Q: The site on this putative pterin-4-alpha-carbinolamine dehydratase combines a strand edge, offering backbone hydrogen bonds, with aromatic, aliphatic and polar side chains. How can a 76-residue minibinder satisfy them together?

Target: MTDFTQKHCEPCRGGIPPLTNEEIKERMAHLEDWEIKDDHHLIRSFDFPNFKLALDFINKVGQLAEQENHHPEFCFTWGKVTISIWTHKIDGLHDNDFILAAKINRII

Starting binder: GRRDEAIRIVEEAARRFARRVRDEDARRFALQIFYGAIDLLLLIDEDEDEEDEDAGIYVTIRFDDGGVEITIRFDN

Co-folded model of the target and the binder:
């Protein structure tokens, strides 16, 4: 297990199981400020004093997602952004999800 | 493509909102959110062959007394 921000997301072909709870626990030890929801996805909320700052963040996450070819779910309103990350092809968590989450942490 | 369709969904929701809500501050805050969603969708680099994939972009828009909330989900 290494620093996730030094890795890059790779295409997931599907047909493999998602990370087990034990594997998730190991990876969570190297990821700050994210939670696991429903044993299925990483989730984190970000609060901003105004929408301009929220939009700046959303755009930076969007650019990162394009660079990694791995996209999160964005849920946003005027001053709050909630990011959820999982891999649809396996309906659960993959190393790609942790890589993206760690890189998002570096934006803030 | 799927990006353009998602953008059209957001634009239609914005027009419907603008017709129903007359409070200027509420309209301005909601329009910022709609434009933010469009800006995000415009960042997505669509492949010319995207129509041949099962991948999709899904947009959910929710209105309440607290304003507008937009959820954008990408199938990875």
């Amino acid at each position: 297990m290494t620093d996730f921000t030094q890795k890059h997301c790779e295409p997931c072909r599907g047909g493999i199981p998602p990370l087990t709870n034990e594997e998730i626990k190991e990876r969570m030890a190297h990821l700050e400020d994210w939670e696991i929801k429903d044993d299925h996805h990483l989730i984190r909320s970000f609060d901003f004093p105004n929408f301009k700052l929220a939009l700046d963040f959303i755009n930076k996450v969007g650019q990162l997602a394009e660079q990694e070819n791995h996209h999160p779910e964005f849920c946003f309103t005027w001053g709050k952004v909630t990011i959820s990350i999982w891999t649809h092809k396996i309906d659960g968590l993959h190393d790609n999800d942790f890589i993206l989450a760690a890189k998002i942490n570096r934006i803030i | 493509g799927r990006r353009d369709e998602a953008i059209r969904i957001v634009e239609e929701a914005a027009r419907r909102f603008a017709r129903r809500v007359r409070d200027e501050d509420a309209r301005r805050f909601a329009l910022q959110i709609f434009y933010g969603a469009i800006d995000l969708l415009l960042l997505i680099d669509e492949d010319e062959d995207e129509e041949d994939e099962d991948a999709g972009i899904y947009v959910t828009i929710r209105f309440d007394d607290g304003g507008v909330e937009i959820t954008i989900r990408f199938d990875n």

A: The starting binder pairs its second strand with the target's Phe74 and Phe76, while its second helix lies across the target from Trp78 to Glu66. Every structure and outcome here is computed rather than measured. Each candidate's swaps are made in the best binder so far, the reference.

Q: How do phenylalanine 29 to arginine, alanine 55 to methionine and threonine 60 to leucine affect the bound state?

A: It is predicted to be stabilised, and this becomes the reference. Arg29 keeps the contact with target Trp78, Met55 newly reaches target His71, and Leu60 has no lasting contact. Binder Ile72 leaves target Phe76, but binder Asp45 no longer sits near the like-charged target Glu66. Added packing and reduced repulsion may both help.

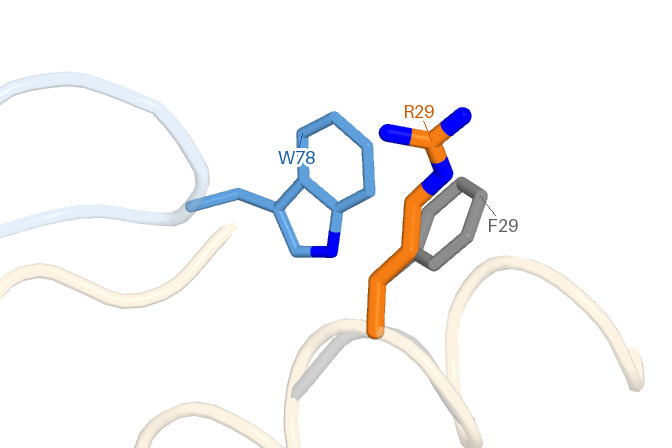
Phenylalanine 29 to arginine beside target Trp78, with the old side chain gray, the new one orange and target residues blue. Only one of the repeated predictions is pictured each time, with dashes for its possible hydrogen bonds; the text follows the consensus of the predictions, so the two can differ.

Q: If built, would a candidate with arginine 29 to tyrosine, aspartate 52 to asparagine and isoleucine 72 to tyrosine beat the reference?

A: Probably not; it is predicted to fall far short, with no reliable placement. Ile72 hydrogen-bonds to target Phe74 through the backbone, and a bulky tyrosine might disturb that pairing, though the other swaps could be responsible.

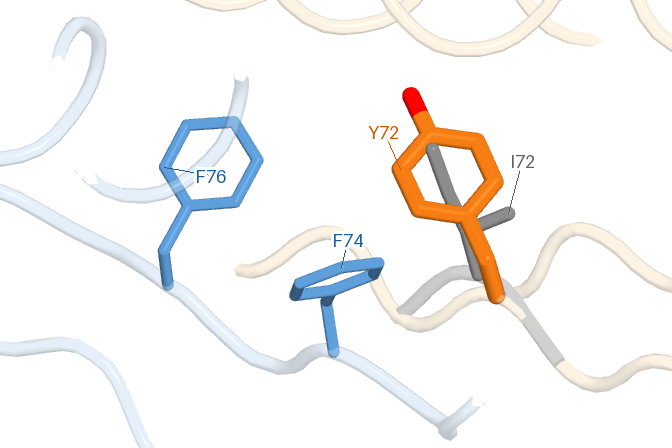
Isoleucine 72 to tyrosine, with target Phe74 and Phe76.

Q: Is binding diminished by glycine 56 to threonine?

A: No; it is predicted to be enhanced, so Thr56 is kept. Neither residue holds on to the target. The binder's Phe74 gains a backbone hydrogen bond to target His88, while its Asn76 leaves target His70 and His71. Threonine suits strands better than glycine, so it may steady the binder's sheet.

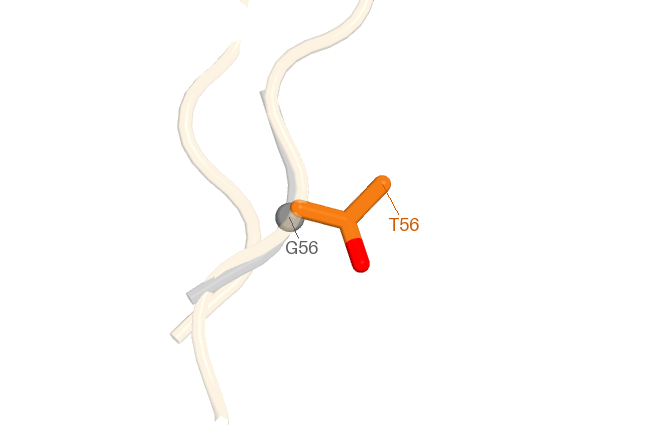
Glycine 56 to threonine, with no target residue near enough to draw.

Q: After alanine 37 to leucine, valine 68 to isoleucine and isoleucine 70 to methionine, is binding more or less avid?

A: Far less avid, the prediction suggests, and the pose is uncertain. Ala37 and Ile70 both rest on target Phe76, with Val68 grazing it, so these swaps may crowd that ring.

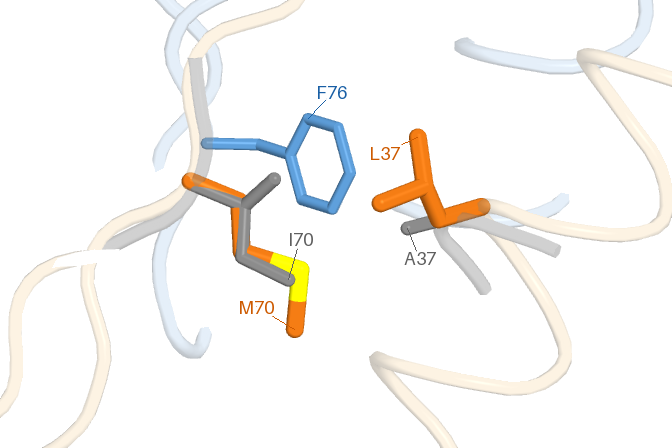
Isoleucine 70 to methionine and alanine 37 to leucine, around target Phe76.

Q: What do arginine 29 to glutamine, leucine 43 to proline and glutamate 51 to aspartate do to the bound state?

A: It is greatly destabilised in the model. Gln29 still meets target Trp78 and position 51 stays clear of the target, but Pro43 gives up leucine's packing on target Asn59, Gly62 and Gln63. Proline also disrupts helices, making it the likeliest cause.

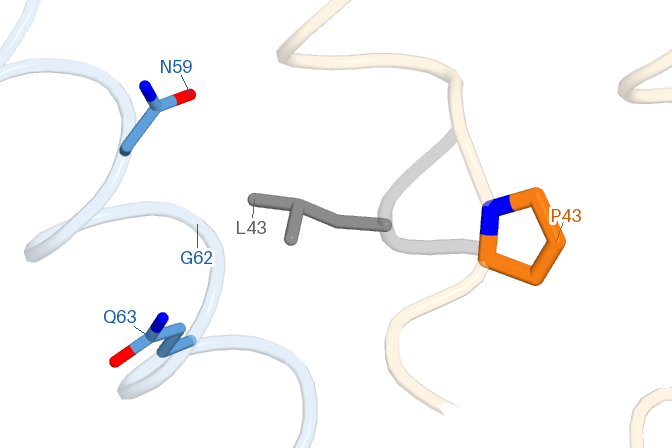
Leucine 43 to proline, with target Asn59, Gly62 and Gln63.

Q: Would phenylalanine 63 to threonine outdo the reference?

A: Probably not; they are predicted to be about even, so the reference stays. This first-strand position has no lasting target contact with either side chain.

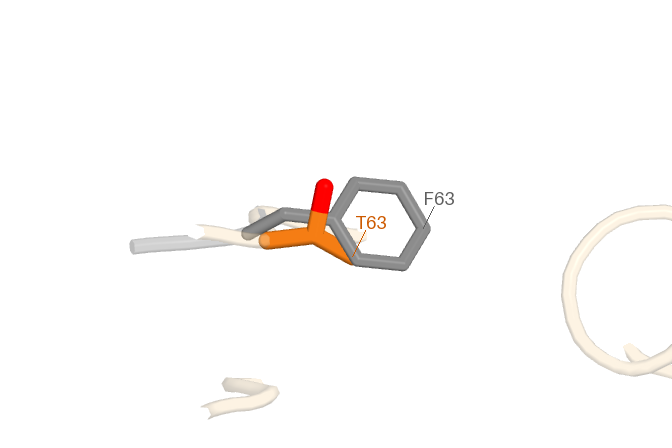
Phenylalanine 63 to threonine, with no target residue in range.

Q: Do alanine 37 to methionine, leucine 40 to methionine and isoleucine 72 to leucine diminish binding?

A: Yes, predicted binding drops sharply. Met37 still meets target Phe76, Met40 adds target Gly62 to Ile58 and Phe74, and Leu72 keeps the backbone pairing. However, binder Ile33 loses target Phe51, and binder Ile70 loses target Phe76. The longer side chains may push their neighbours out of place.

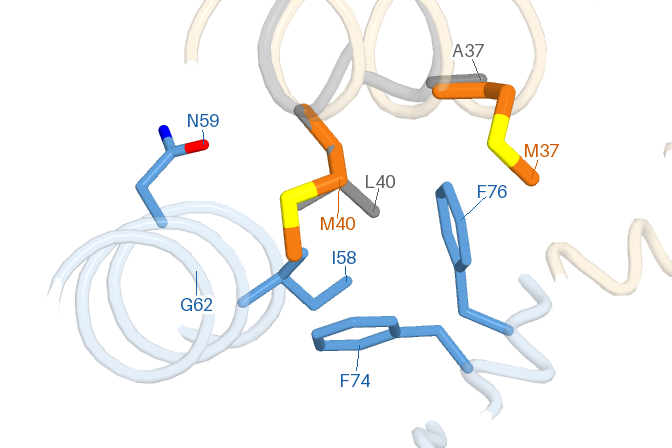
Leucine 40 to methionine and alanine 37 to methionine, with target Ile58, Gly62, Phe74 and Phe76.

Q: With glutamate 51 to aspartate alone, is binding more or less avid?

A: Apparently neither; predicted binding is about unchanged, and the swap is dropped. This loop position keeps its charge and stays off the target, suggesting that its companion swaps caused the earlier loss.

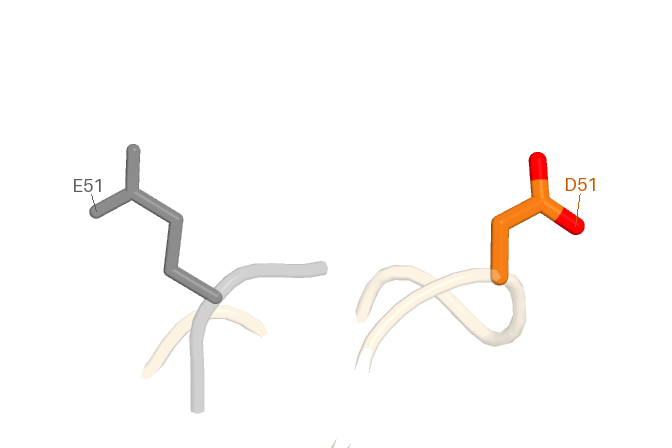
Glutamate 51 to aspartate, with the old binder laid onto the new pose and no target residue in range.

Q: How does arginine 73 to glycine affect the bound state?

A: It is essentially unaltered in the model, and Arg73 stays. Glycine surrenders a salt bridge to target Glu73 and packing on target Trp86 and His88. Perhaps in compensation, binder Tyr58 hydrogen-bonds to that glutamate and binder Ile72 regains target Phe76.

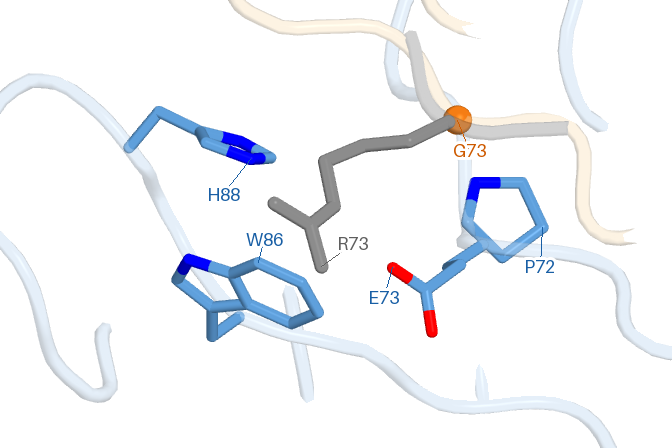
Arginine 73 to glycine, with target Pro72, Glu73, Trp86 and His88.

Q: Would arginine 29 to tyrosine, glutamine 32 to serine and isoleucine 70 to leucine beat the reference?

A: Probably not; the candidate is expected to fall far short, and no trustworthy pose emerges. Serine may be too short for Gln32's hydrogen bond to target Trp78, and leucine may fit target Phe76 less well than the strand-favouring isoleucine. Neither effect is separated from that of Tyr29.

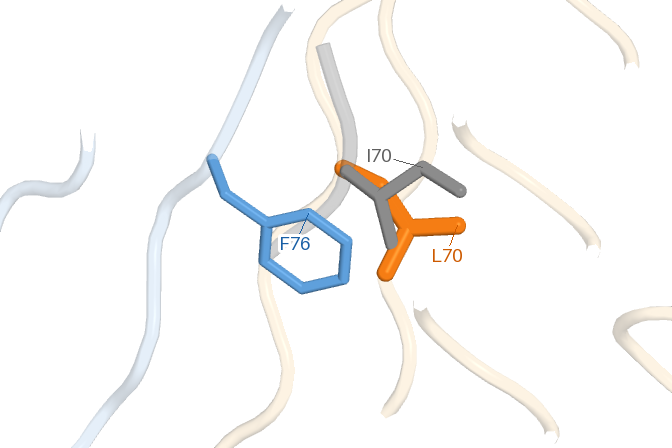
Isoleucine 70 to leucine, beside target Phe76.

Q: Is binding diminished by isoleucine 33 to valine, aspartate 39 to glutamate and asparagine 76 to serine?

A: No; the prediction is enhanced binding, and all three enter the reference. Val33 retains target Phe51, Phe76, Thr77 and Trp78. Where aspartate only brushed target Leu55 and Asn59, the longer Glu39 packs against both and hydrogen-bonds to Asn59. Ser76 remains peripheral. Binder Gln32 and Ile44 also gain packing on target Trp78 and His71, respectively. The helix may sit more snugly, though no single swap can claim credit.

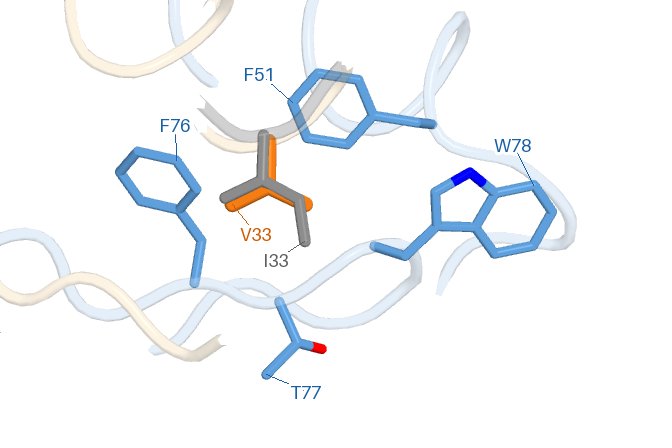
Isoleucine 33 to valine, among target Phe51, Phe76, Thr77 and Trp78.

Q: After glutamate 39 to glutamine, leucine 43 to isoleucine and isoleucine 44 to valine, is binding more or less avid?

A: Apparently neither, as modelled, so the reference stands. Ile43 and Val44 preserve their predecessors' contacts. Gln39 loses the hydrogen bond to target Asn59, which suggests that bond is not essential.

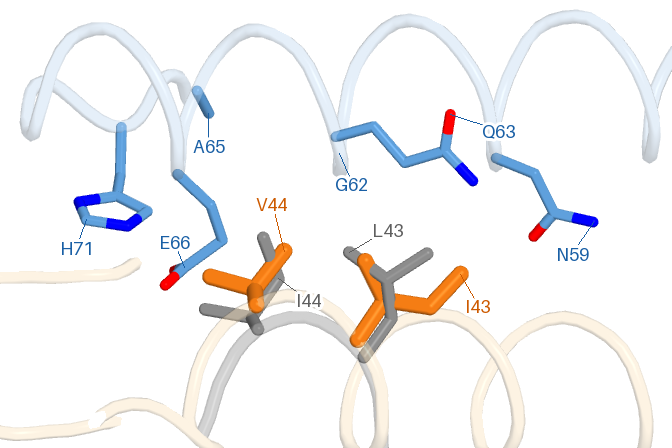
Leucine 43 to isoleucine and isoleucine 44 to valine, with target Asn59, Gly62, Gln63, Glu66 and His71.

Q: What does glutamate 46 to leucine do to the bound state?

A: It is predicted to be about unaltered, and the swap is not kept. Neither side chain engages the target steadily from this loop, so the added hydrophobic surface apparently goes unused.

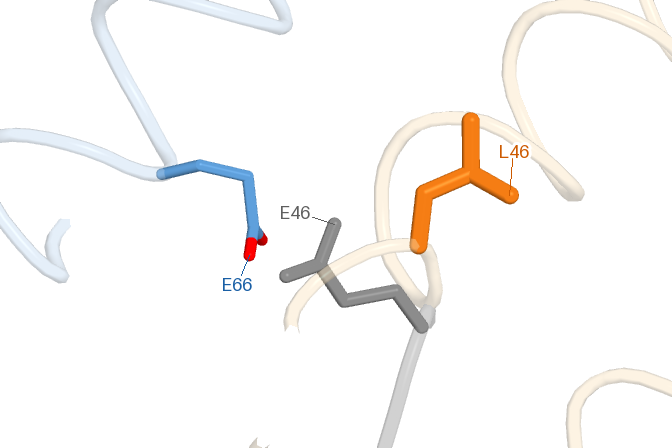
Glutamate 46 to leucine, near target Glu66.

Q: Would leucine 43 to phenylalanine, glutamate 46 to glutamine and isoleucine 72 to phenylalanine outdo the reference?

A: Probably not; the prediction falls short. Phe72 keeps the backbone pairing and adds target Phe76, and Gln46 stays unengaged, but Phe43 loses target Asn59. Rigid rings may fit less well here than aliphatic side chains.

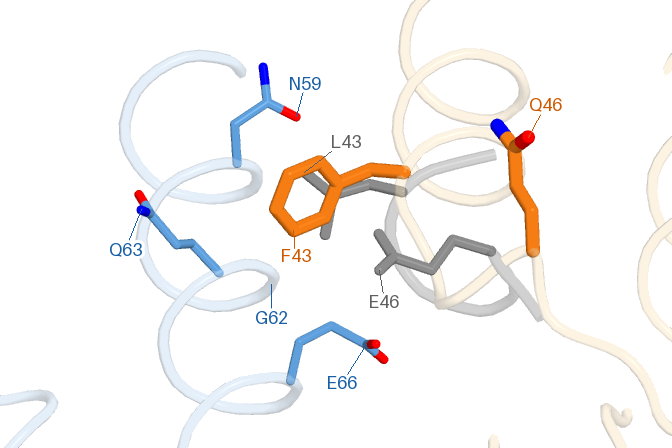
Leucine 43 to phenylalanine and glutamate 46 to glutamine, with target Asn59, Gly62, Gln63 and Glu66.

Q: Do arginine 29 to aspartate, leucine 40 to histidine and glutamate 69 to arginine diminish binding?

A: Yes, greatly in the prediction, which finds no dependable pose. Polar histidine may suit target Ile58 and Phe74 poorly. The other swaps reverse charges beside target Trp78, Cys75 and Thr77, so the cause is unresolved.

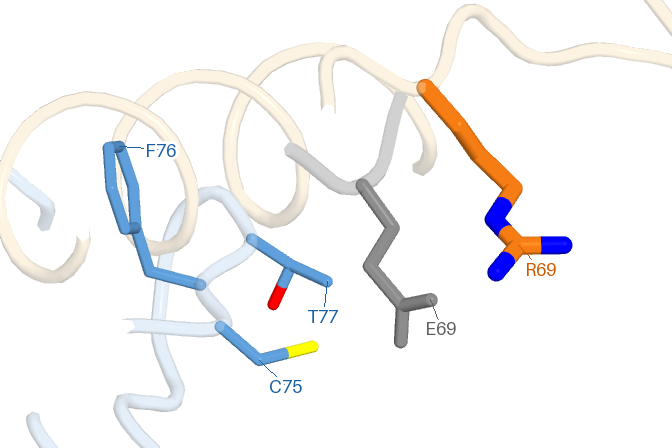
Glutamate 69 to arginine, laid onto the earlier design's pose, with target Cys75, Phe76 and Thr77.

Q: With alanine 37 to phenylalanine, leucine 43 to arginine and isoleucine 70 to phenylalanine, is binding more or less avid?

A: Much less avid, the model suggests, with the placement in doubt. Two new rings may overfill the space by target Phe76, while arginine puts a charge where leucine lay against the target's helix.

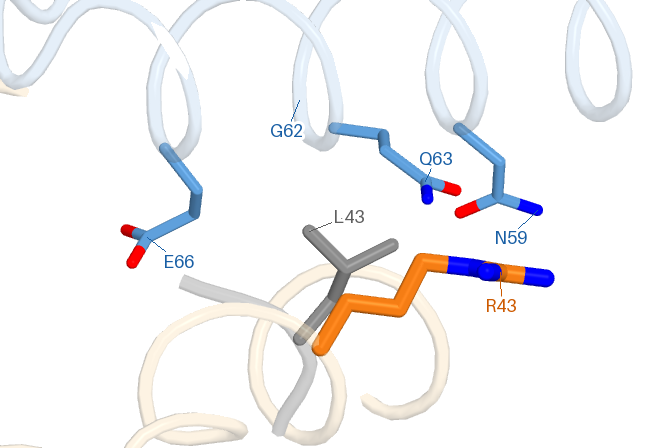
Leucine 43 to arginine, with target Asn59, Gly62, Gln63 and Glu66.

Q: How do isoleucine 44 to glutamine, isoleucine 72 to leucine and serine 76 to arginine affect the bound state?

A: It is predicted to be strongly destabilised. Gln44 loses target Glu66 and His71, Leu72 loses the backbone bond to target Phe74, and Arg76 finds no steady partner. Binder Val33, Glu39 and Glu69 also lose contacts, suggesting the whole binder shifts.

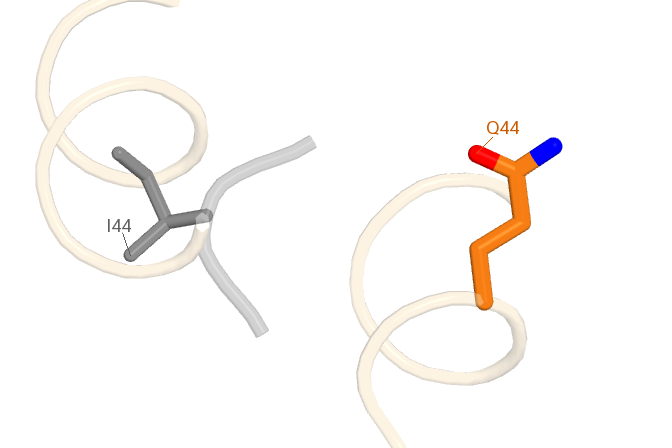
Isoleucine 44 to glutamine, with the old binder laid onto the new pose and no target residue in range.

Q: Which design is best overall?

A: The reference carrying Arg29, Val33, Glu39, Met55, Thr56, Leu60 and Ser76. It is predicted to bind far better than the start, with a confidently modelled interface.

Final binder: GRRDEAIRIVEEAARRFARRVRDEDARRRALQVFYGAIELLLLIDEDEDEEDEDMTIYVLIRFDDGGVEITIRFDS

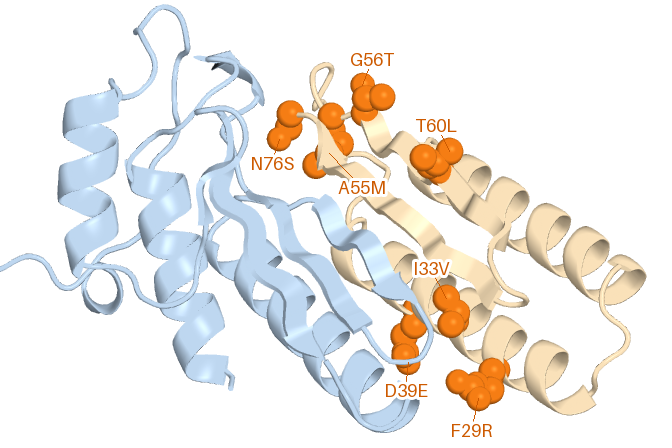
The final complex, with the target pale blue, the binder pale orange and side chains that differ from the start as orange spheres.

Q: What does this target want from a binder?

A: The predictions favour a strand paired with target Phe74 and Phe76 through isoleucines at binder positions 70 and 72, supported by Thr56 in the binder's sheet. On the binder's helix, they favour small Ala37 against target Phe76, compact aliphatic residues at 33, 40, 43 and 44, and Arg29 and Gln32 against target Trp78. Binder Met55 and Phe74 cover target His71, while the polar bonds of binder Glu39 and Arg73 appear dispensable.

They disfavour extra bulk around target Phe76, proline in the helix, and polar replacements at binder positions 40, 43 and 44. Those warnings come from combined swaps, so they apply more firmly to the combinations than to any one residue.